# Point mutations in a nanobody against a DjlA N-terminal domain-containing protein

Target, a bacterial co-chaperone DjlA N-terminal domain-containing protein: MEPARWILELMFLTAWSDGTFGSSEALAIHKLVAQVPLLRGLRQTGGIDLAAKRRLDERGLEACVREAAAAITDRAQRELAFQSCARVSGADGAFGPEEATVLRILREAWQFSDEDVQRLLVLATRP

Starting nanobody (VHH): DVQLVESGGGLVQPGGSLRLSCAASESNFGLYMMAWYRQGPGEQRELVAVIDTGGNGSYADSVKGRFTISRDNAKNMVYLLMSNLRPEDTAVYYCNRFLGGPWGQGTQVTVSS

The two are predicted to dock like this:
């Protein structure tokens, strides 16, 4: 599976992480898919949001996130994924503990420093 | 299977308003996030607005403050109220489930100056 699909999976896992997938997260994911060249080829795949929900329900959040994290090996792609998940997490102006859990797992899996995390979170707040 | 029928398009002057309607045949309509998309001449289809199952809408920057998405789950309807229309809003408008397909024929909106 190509890294772009794993990054998109992480964004949907983030959106579903508190049990609901809101319109603000949907808009954020759509913008990222449309604007980021690596992700652009994945548009129009019906039901991928619901498929991620089914996997989350079956396997649990941590297992799903760690699988996706292990599949992304390139540092630049890892940073893009982290920023993307952070942007989705902040889309409704609220940052819940489940969404923080996704970012925590990614930080741990990829061994990002405090400085890396702060830099990537700042980048995720830009338009 | 979901059948989606868009209507309400037409020719309107700049600054005008239109209300688009989307009739859905899906019995579980209230369980789906719904969206309006548009495709202008020579352009790719773009997301205009999305409404979640709780009725909260979010909007593309180009239409924020001018368009309102709403839904009536009892009637299986989604609406797009379009105000202060501009020539740049000229497009075929499509309704669908968020990340859904296939697409219907859409409804043409033409803003002519």
């Amino acid at each position: 599976m190509e890294p772009a699909r794993w990054i998109l999976e992480l964004m949907f896992l983030t959106a579903w992480s508190d049990g609901t997938f809101g319109s603000s997260e949907a808009l954020a994911i759509h913008k990222l898919v449309a604007q980021v060249p690596l992700l652009r080829g994945l548009r129009q795949t019906g039901g991928i949001d619901l498929a991620a929900k089914r996997r989350l329900d079956e396997r649990g959040l941590e297992a799903c996130v760690r699988e996706a994290a292990a599949a992304i090996t390139d540092r630049a792609q890892r940073e893009l994924a982290f920023q993307s998940c952070a942007r989705v997490s902040g889309a409704d102006g609220a940052f819940g503990p489940e969404e923080a859990t996704v970012l925590r797992i990614l930080r741990e899996a990829w061994q990002f420093s405090d400085e890396d995390v702060q830099r990537l979170l700042v980048l995720a707040t830009r338009p | 299977d979901v059948q989606l029928v868009e209507s309400g398009g037409g020719l309107v002057q700049p600054g005008g308003s239109l209300r688009l309607s989307c009739a859905a045949s899906e019995s579980n309509f209230g369980l789906y996030m719904m969206a309006w998309y548009r495709q202008g001449p020579g352009e790719q289809r773009e997301l205009v607005a999305v409404i979640d199952t709780g009725g909260n809408g979010s909007y593309a920057d180009s239409v924020k403050g001018r368009f309102t998405i709403s839904r009536d789950n009892a009637k299986n309807m989604v609406y797009l109220l379009m105000s202060n229309l501009r020539p740049e809003d000229t497009a075929v408008y499509y309704c669908n489930r968020f990340l859904g397909g296939p697409w219907g024929q859409g409804t043409q909106v033409t803003v002519s100056s």

The target site comprises Phe21 and Gly22 in a loop, the helix from Ser23 onward, helical Phe12, and the stretch from Leu42 to Leu50. Numbering is sequential along each chain and follows no antibody scheme. All structures and binding effects described here are computed rather than measured.

Each design makes one nanobody mutation in the reference, the best design so far, beginning with the starting sequence.

## Arg97 to Tyr

Arg97 in CDR3 forms a salt bridge with target Asp49. With tyrosine here, the design is predicted to bind worse. Tyr97 makes no stable target contact, although neighbouring Phe98 now reaches target Ile29. Losing the charge pair probably outweighs that added packing.

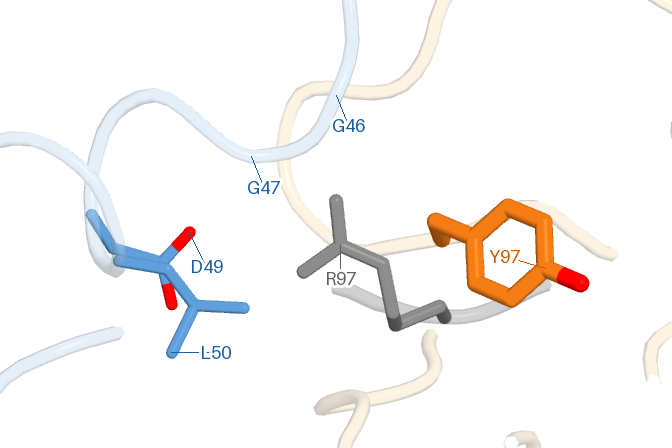
Arg97 to Tyr, with the old side chain gray, the new one orange, and target Gly46, Gly47, Asp49 and Leu50 blue. Only one of the repeated predictions is pictured each time, with dashes for its possible hydrogen bonds; some don't hold up in repeat predictions, and the text doesn't count them.

## Asp52 to His

Asp52 in CDR2 lies against target Gly22 and Ser23 and hydrogen-bonds to the Ser23 backbone. Histidine brings a large predicted loss, and the complex cannot be modelled reliably. A carboxylate suits the exposed backbone amides at the start of a helix, a role that histidine probably cannot fill.

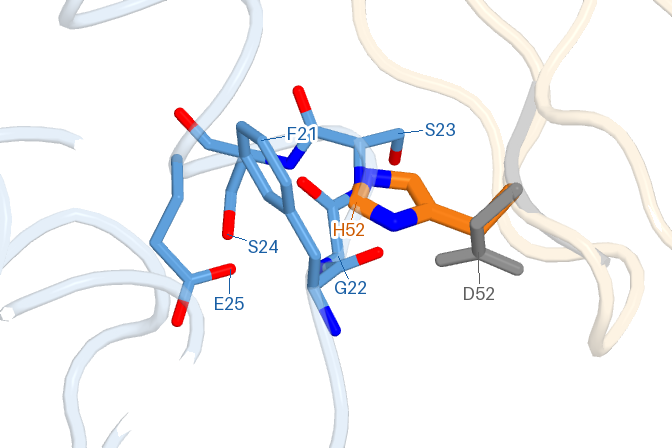
Asp52 to His, overlaid on the reference pose beside target Phe21 through Glu25.

## Val50 to Ser

Val50 in CDR2 contacts target Ser23 and Ala26. The serine design ranks far lower and has no dependable binding geometry. A small polar side chain may leave the methyl group of target Ala26 poorly covered.

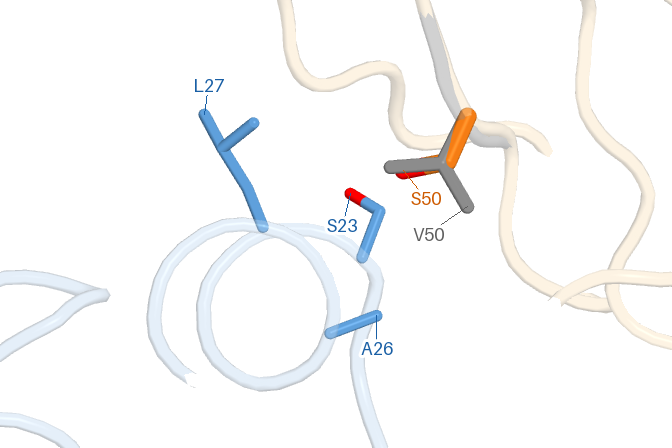
Val50 to Ser, placed on the reference pose with target Ser23, Ala26 and Leu27.

## Val50 to Trp

Tryptophan replaces the same valine, opposite target Ser23 and Ala26. This design comes out far behind in the prediction. Its placement is uncertain, but an indole is plausibly too large for the space against the helix.

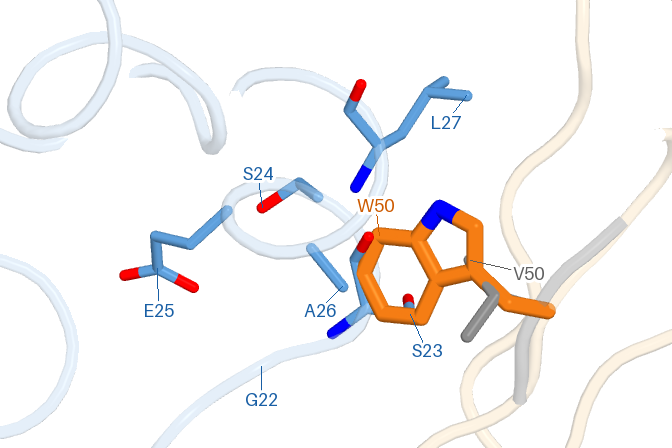
Val50 to Trp, superimposed on the reference pose near target Gly22 through Leu27.

## Ser58 to Ala

Ser58 in CDR2 touches target Ser23 and Leu27 and hydrogen-bonds to Ser23 and the Ser24 backbone. Alanine is predicted to be damaging. It keeps the packing but loses the hydrogen bonds, which suggests that the hydroxyl itself matters.

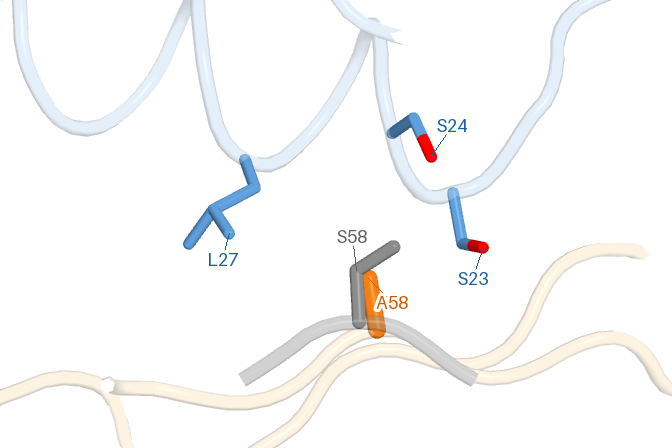
Ser58 to Ala, with target Ser23, Ser24 and Leu27.

## Tyr59 to Lys

Tyr59 in CDR2 only grazes target Leu27. The lysine design is predicted to bind much worse, and no reliable complex emerges. So marginal a contact does not explain the loss, which may reflect an indirect effect on CDR2.

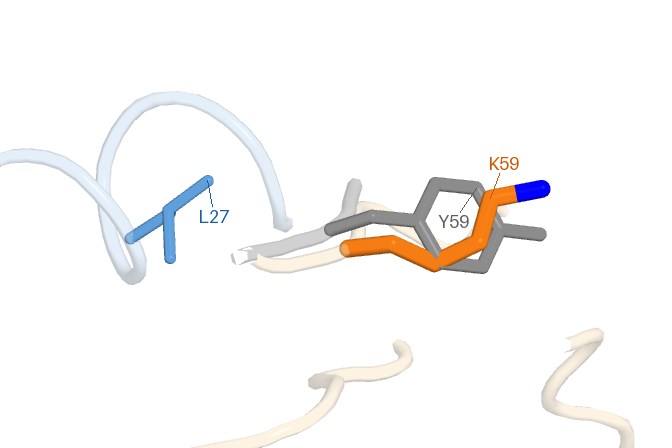
Tyr59 to Lys, near target Leu27.

## Val50 to Arg

Arginine puts a long, charged side chain where Val50 meets target Ser23 and Ala26. The design ranks lower. The nanobody adopts a different pose, in which Arg50 pairs with target Glu99 and hydrogen-bonds to the Ser89 backbone. The shift suggests that arginine fits the original site poorly.

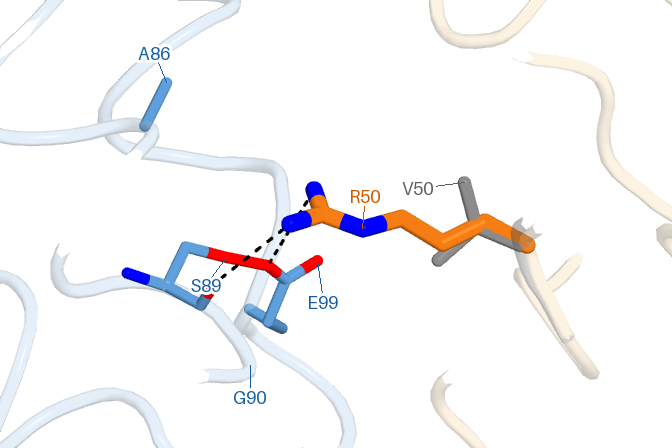
Val50 to Arg, with the reference nanobody laid onto the new pose near target Ala86, Ser89, Gly90 and Glu99.

## Phe98 to Trp

Phe98 in CDR3 rests against target Ala26. Tryptophan gives a predicted gain, and this design becomes the reference. Trp98 keeps that contact and extends to target Phe12, Phe21, Ile29 and Asp49, so the larger ring probably fills this mostly hydrophobic patch more completely. Elsewhere, nanobody Ser58 adds a backbone hydrogen bond to target Ser23, while nanobody Met33 loses contact with target Gly22.

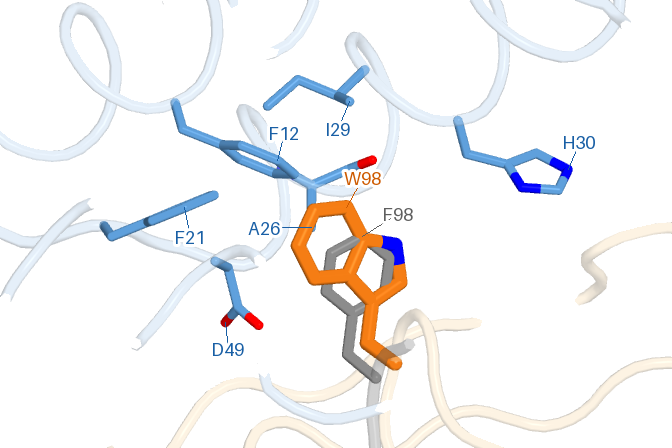
Phe98 to Trp, among target Phe12, Phe21, Ala26, Ile29, His30 and Asp49.

## Val50 to Tyr

With Trp98 carried forward, tyrosine replaces the valine facing target Ser23 and Ala26. The predicted loss is large, and the binding mode is unresolved. As with tryptophan at this position, crowding is a likely cause.

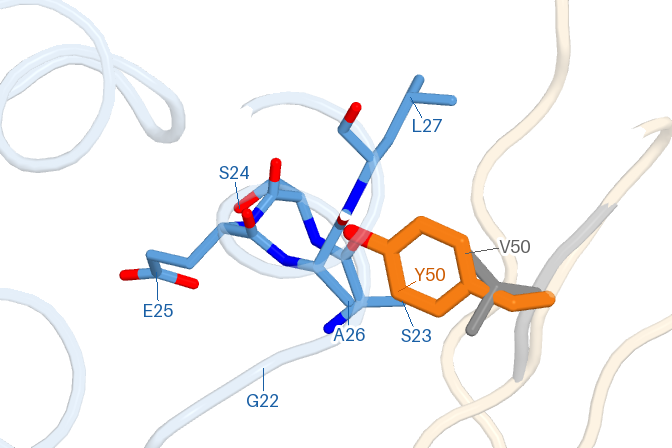
Val50 to Tyr, overlaid on the reference pose with target Gly22 through Leu27.

## Ser58 to Tyr

Ser58, which hydrogen-bonds to target Ser23 and Ser24 and touches Leu27, becomes tyrosine. The design ranks far below the reference and cannot be placed with confidence. Tyrosine retains a hydroxyl, but its ring probably holds that group too far out to reproduce the serine's bonds.

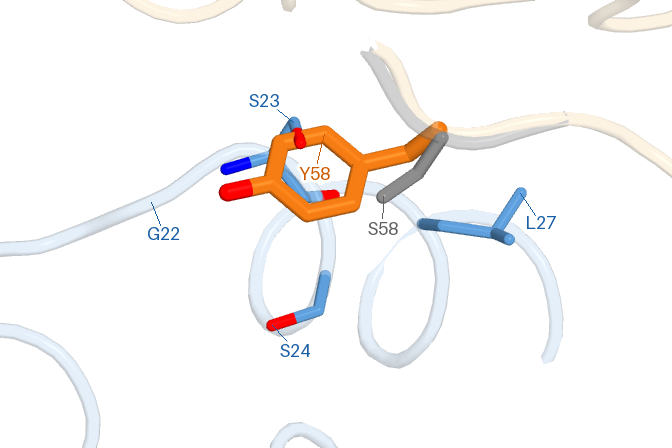
Ser58 to Tyr, placed on the reference pose beside target Gly22, Ser23, Ser24 and Leu27.

## Asp52 to Asn

Asparagine preserves the size of Asp52, which contacts target Gly22 and Ser23, but removes its charge. The mutation is predicted to be severely damaging and leaves no trustworthy pose. Because the shape hardly changes, the result points to a need for the carboxylate at the start of the target helix.

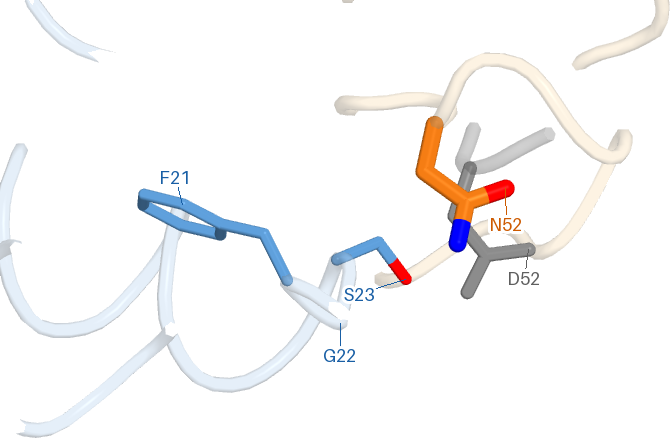
Asp52 to Asn, with target Phe21, Gly22 and Ser23.

## Ser58 to Leu

Leucine puts a hydrophobic side chain where Ser58 meets target Ser23, Ser24 and Leu27. This design falls far behind in the prediction, without a well-defined complex. Leucine lacks the hydroxyl, as alanine does, and its extra bulk may also obstruct the helix.

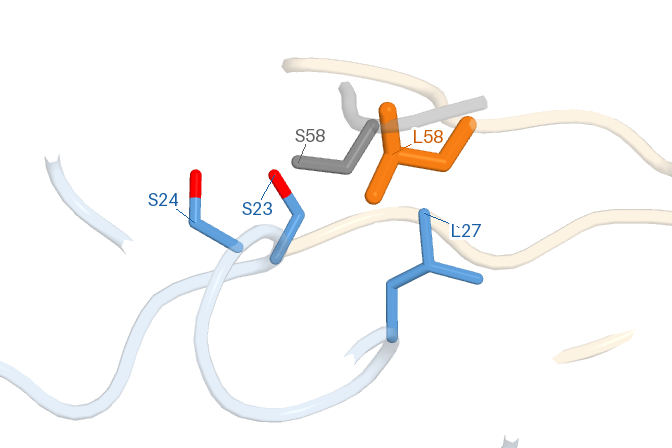
Ser58 to Leu, beside target Ser23, Ser24 and Leu27.

## Tyr59 to Leu

Leucine replaces Tyr59, which is in marginal contact with target Leu27. The mutation is predicted to be tolerated, ranking about level with the reference, and is not carried forward. Leu59 likewise just brushes Leu27, while nanobody Val50 loses contact with target Ala26. The ring appears dispensable, so the lysine result may reflect charge or lost hydrophobicity, although that design also lacks Trp98.

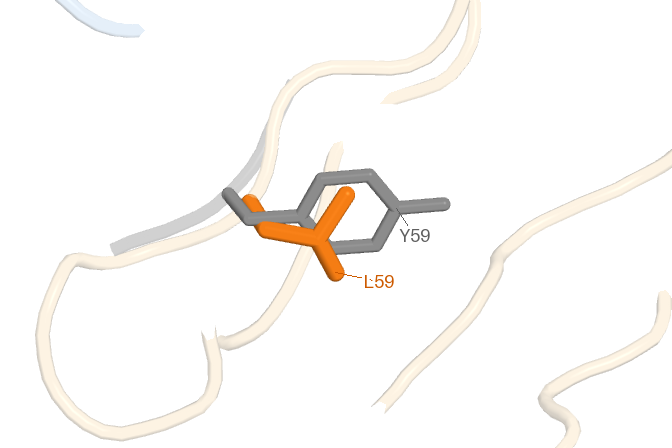
Tyr59 to Leu, with no target residue near enough to be drawn.

## Leu99 to Phe

In the current reference, Leu99 in CDR3 contacts target Phe12, Gln44 and Ile48 and shares a backbone-to-backbone hydrogen bond with Gly46. The phenylalanine design is predicted to bind better and becomes the reference. Phe99 keeps target Phe12 and Ile48, exchanges Gln44 for Leu8, and moves its backbone bond to Gly47. The aromatic ring probably benefits from this more uniformly nonpolar setting.

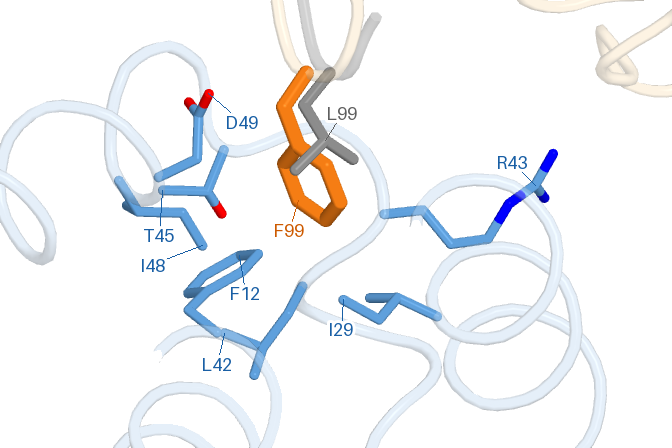
Leu99 to Phe, with target Phe12, Ile29, Leu42, Arg43, Thr45, Ile48 and Asp49.

## Asn56 to Gln

Asn56 in CDR2 hydrogen-bonds through its backbone to target Ser23. Glutamine, added alongside Trp98 and Phe99, leaves predicted binding essentially unchanged and is not retained. Gln56 makes the same bond, consistent with a contact that depends little on the side chain.

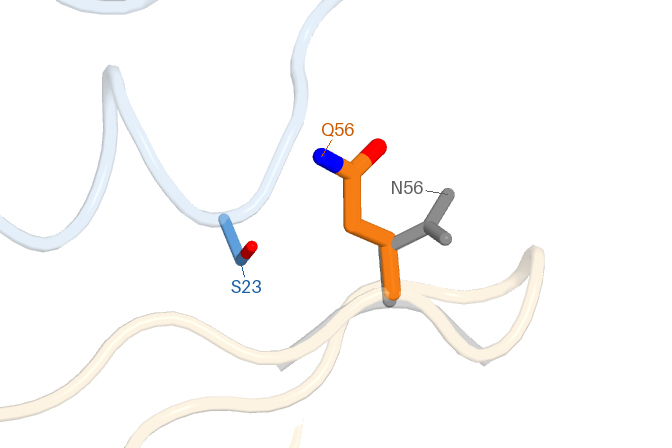
Asn56 to Gln, next to target Ser23.

## Asp52 to Tyr

Tyrosine replaces Asp52 at its contact with target Gly22 and Ser23. The design ranks far lower and yields no credible pose. Bulk may contribute, but the feature shared with histidine and asparagine is the missing carboxylate.

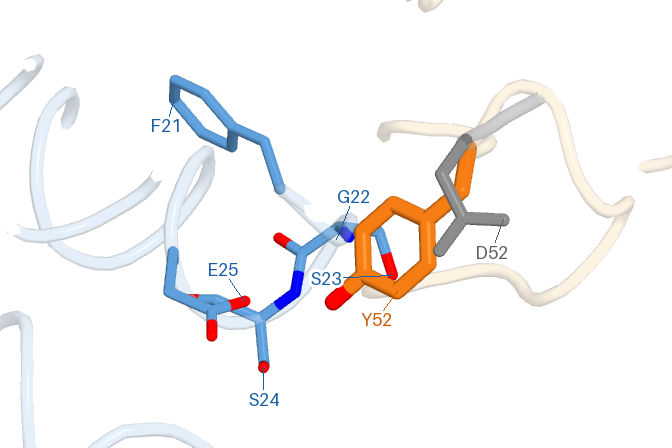
Asp52 to Tyr, superimposed on the reference pose near target Phe21 through Glu25.

## Final design: Phe98 to Trp and Leu99 to Phe

The best design carries these two CDR3 mutations. It ranks far higher than the starting nanobody, and its interface is predicted with confidence.

Final sequence: DVQLVESGGGLVQPGGSLRLSCAASESNFGLYMMAWYRQGPGEQRELVAVIDTGGNGSYADSVKGRFTISRDNAKNMVYLLMSNLRPEDTAVYYCNRWFGGPWGQGTQVTVSS

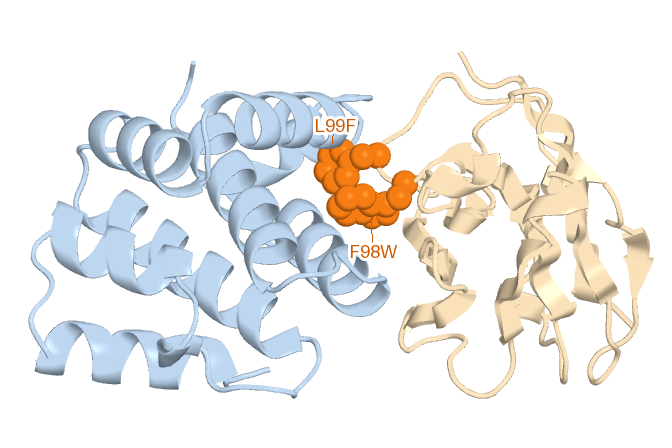
The final complex, with the target pale blue, the nanobody pale orange, and Trp98 and Phe99 as orange spheres.

The predictions favor large aromatic side chains in CDR3: tryptophan at 98 against target Phe12, Phe21, Ala26 and Ile29, and phenylalanine at 99 against Leu8, Phe12 and Ile48. Beside them, they favor keeping the positive charge of Arg97 opposite target Asp49.

In CDR2 they favor small, closely matched residues around target Ser23: a carboxylate at 52, a short hydroxyl-bearing side chain at 58 and a compact hydrophobe at 50. Glutamine at 56 and leucine at 59 are tolerated without predicted gain. The changes to avoid, according to the models, are added bulk at 50 or 58, a polar residue at 50, lysine at 59, and removal of the Asp52 charge, the Ser58 hydroxyl or the Arg97 salt bridge.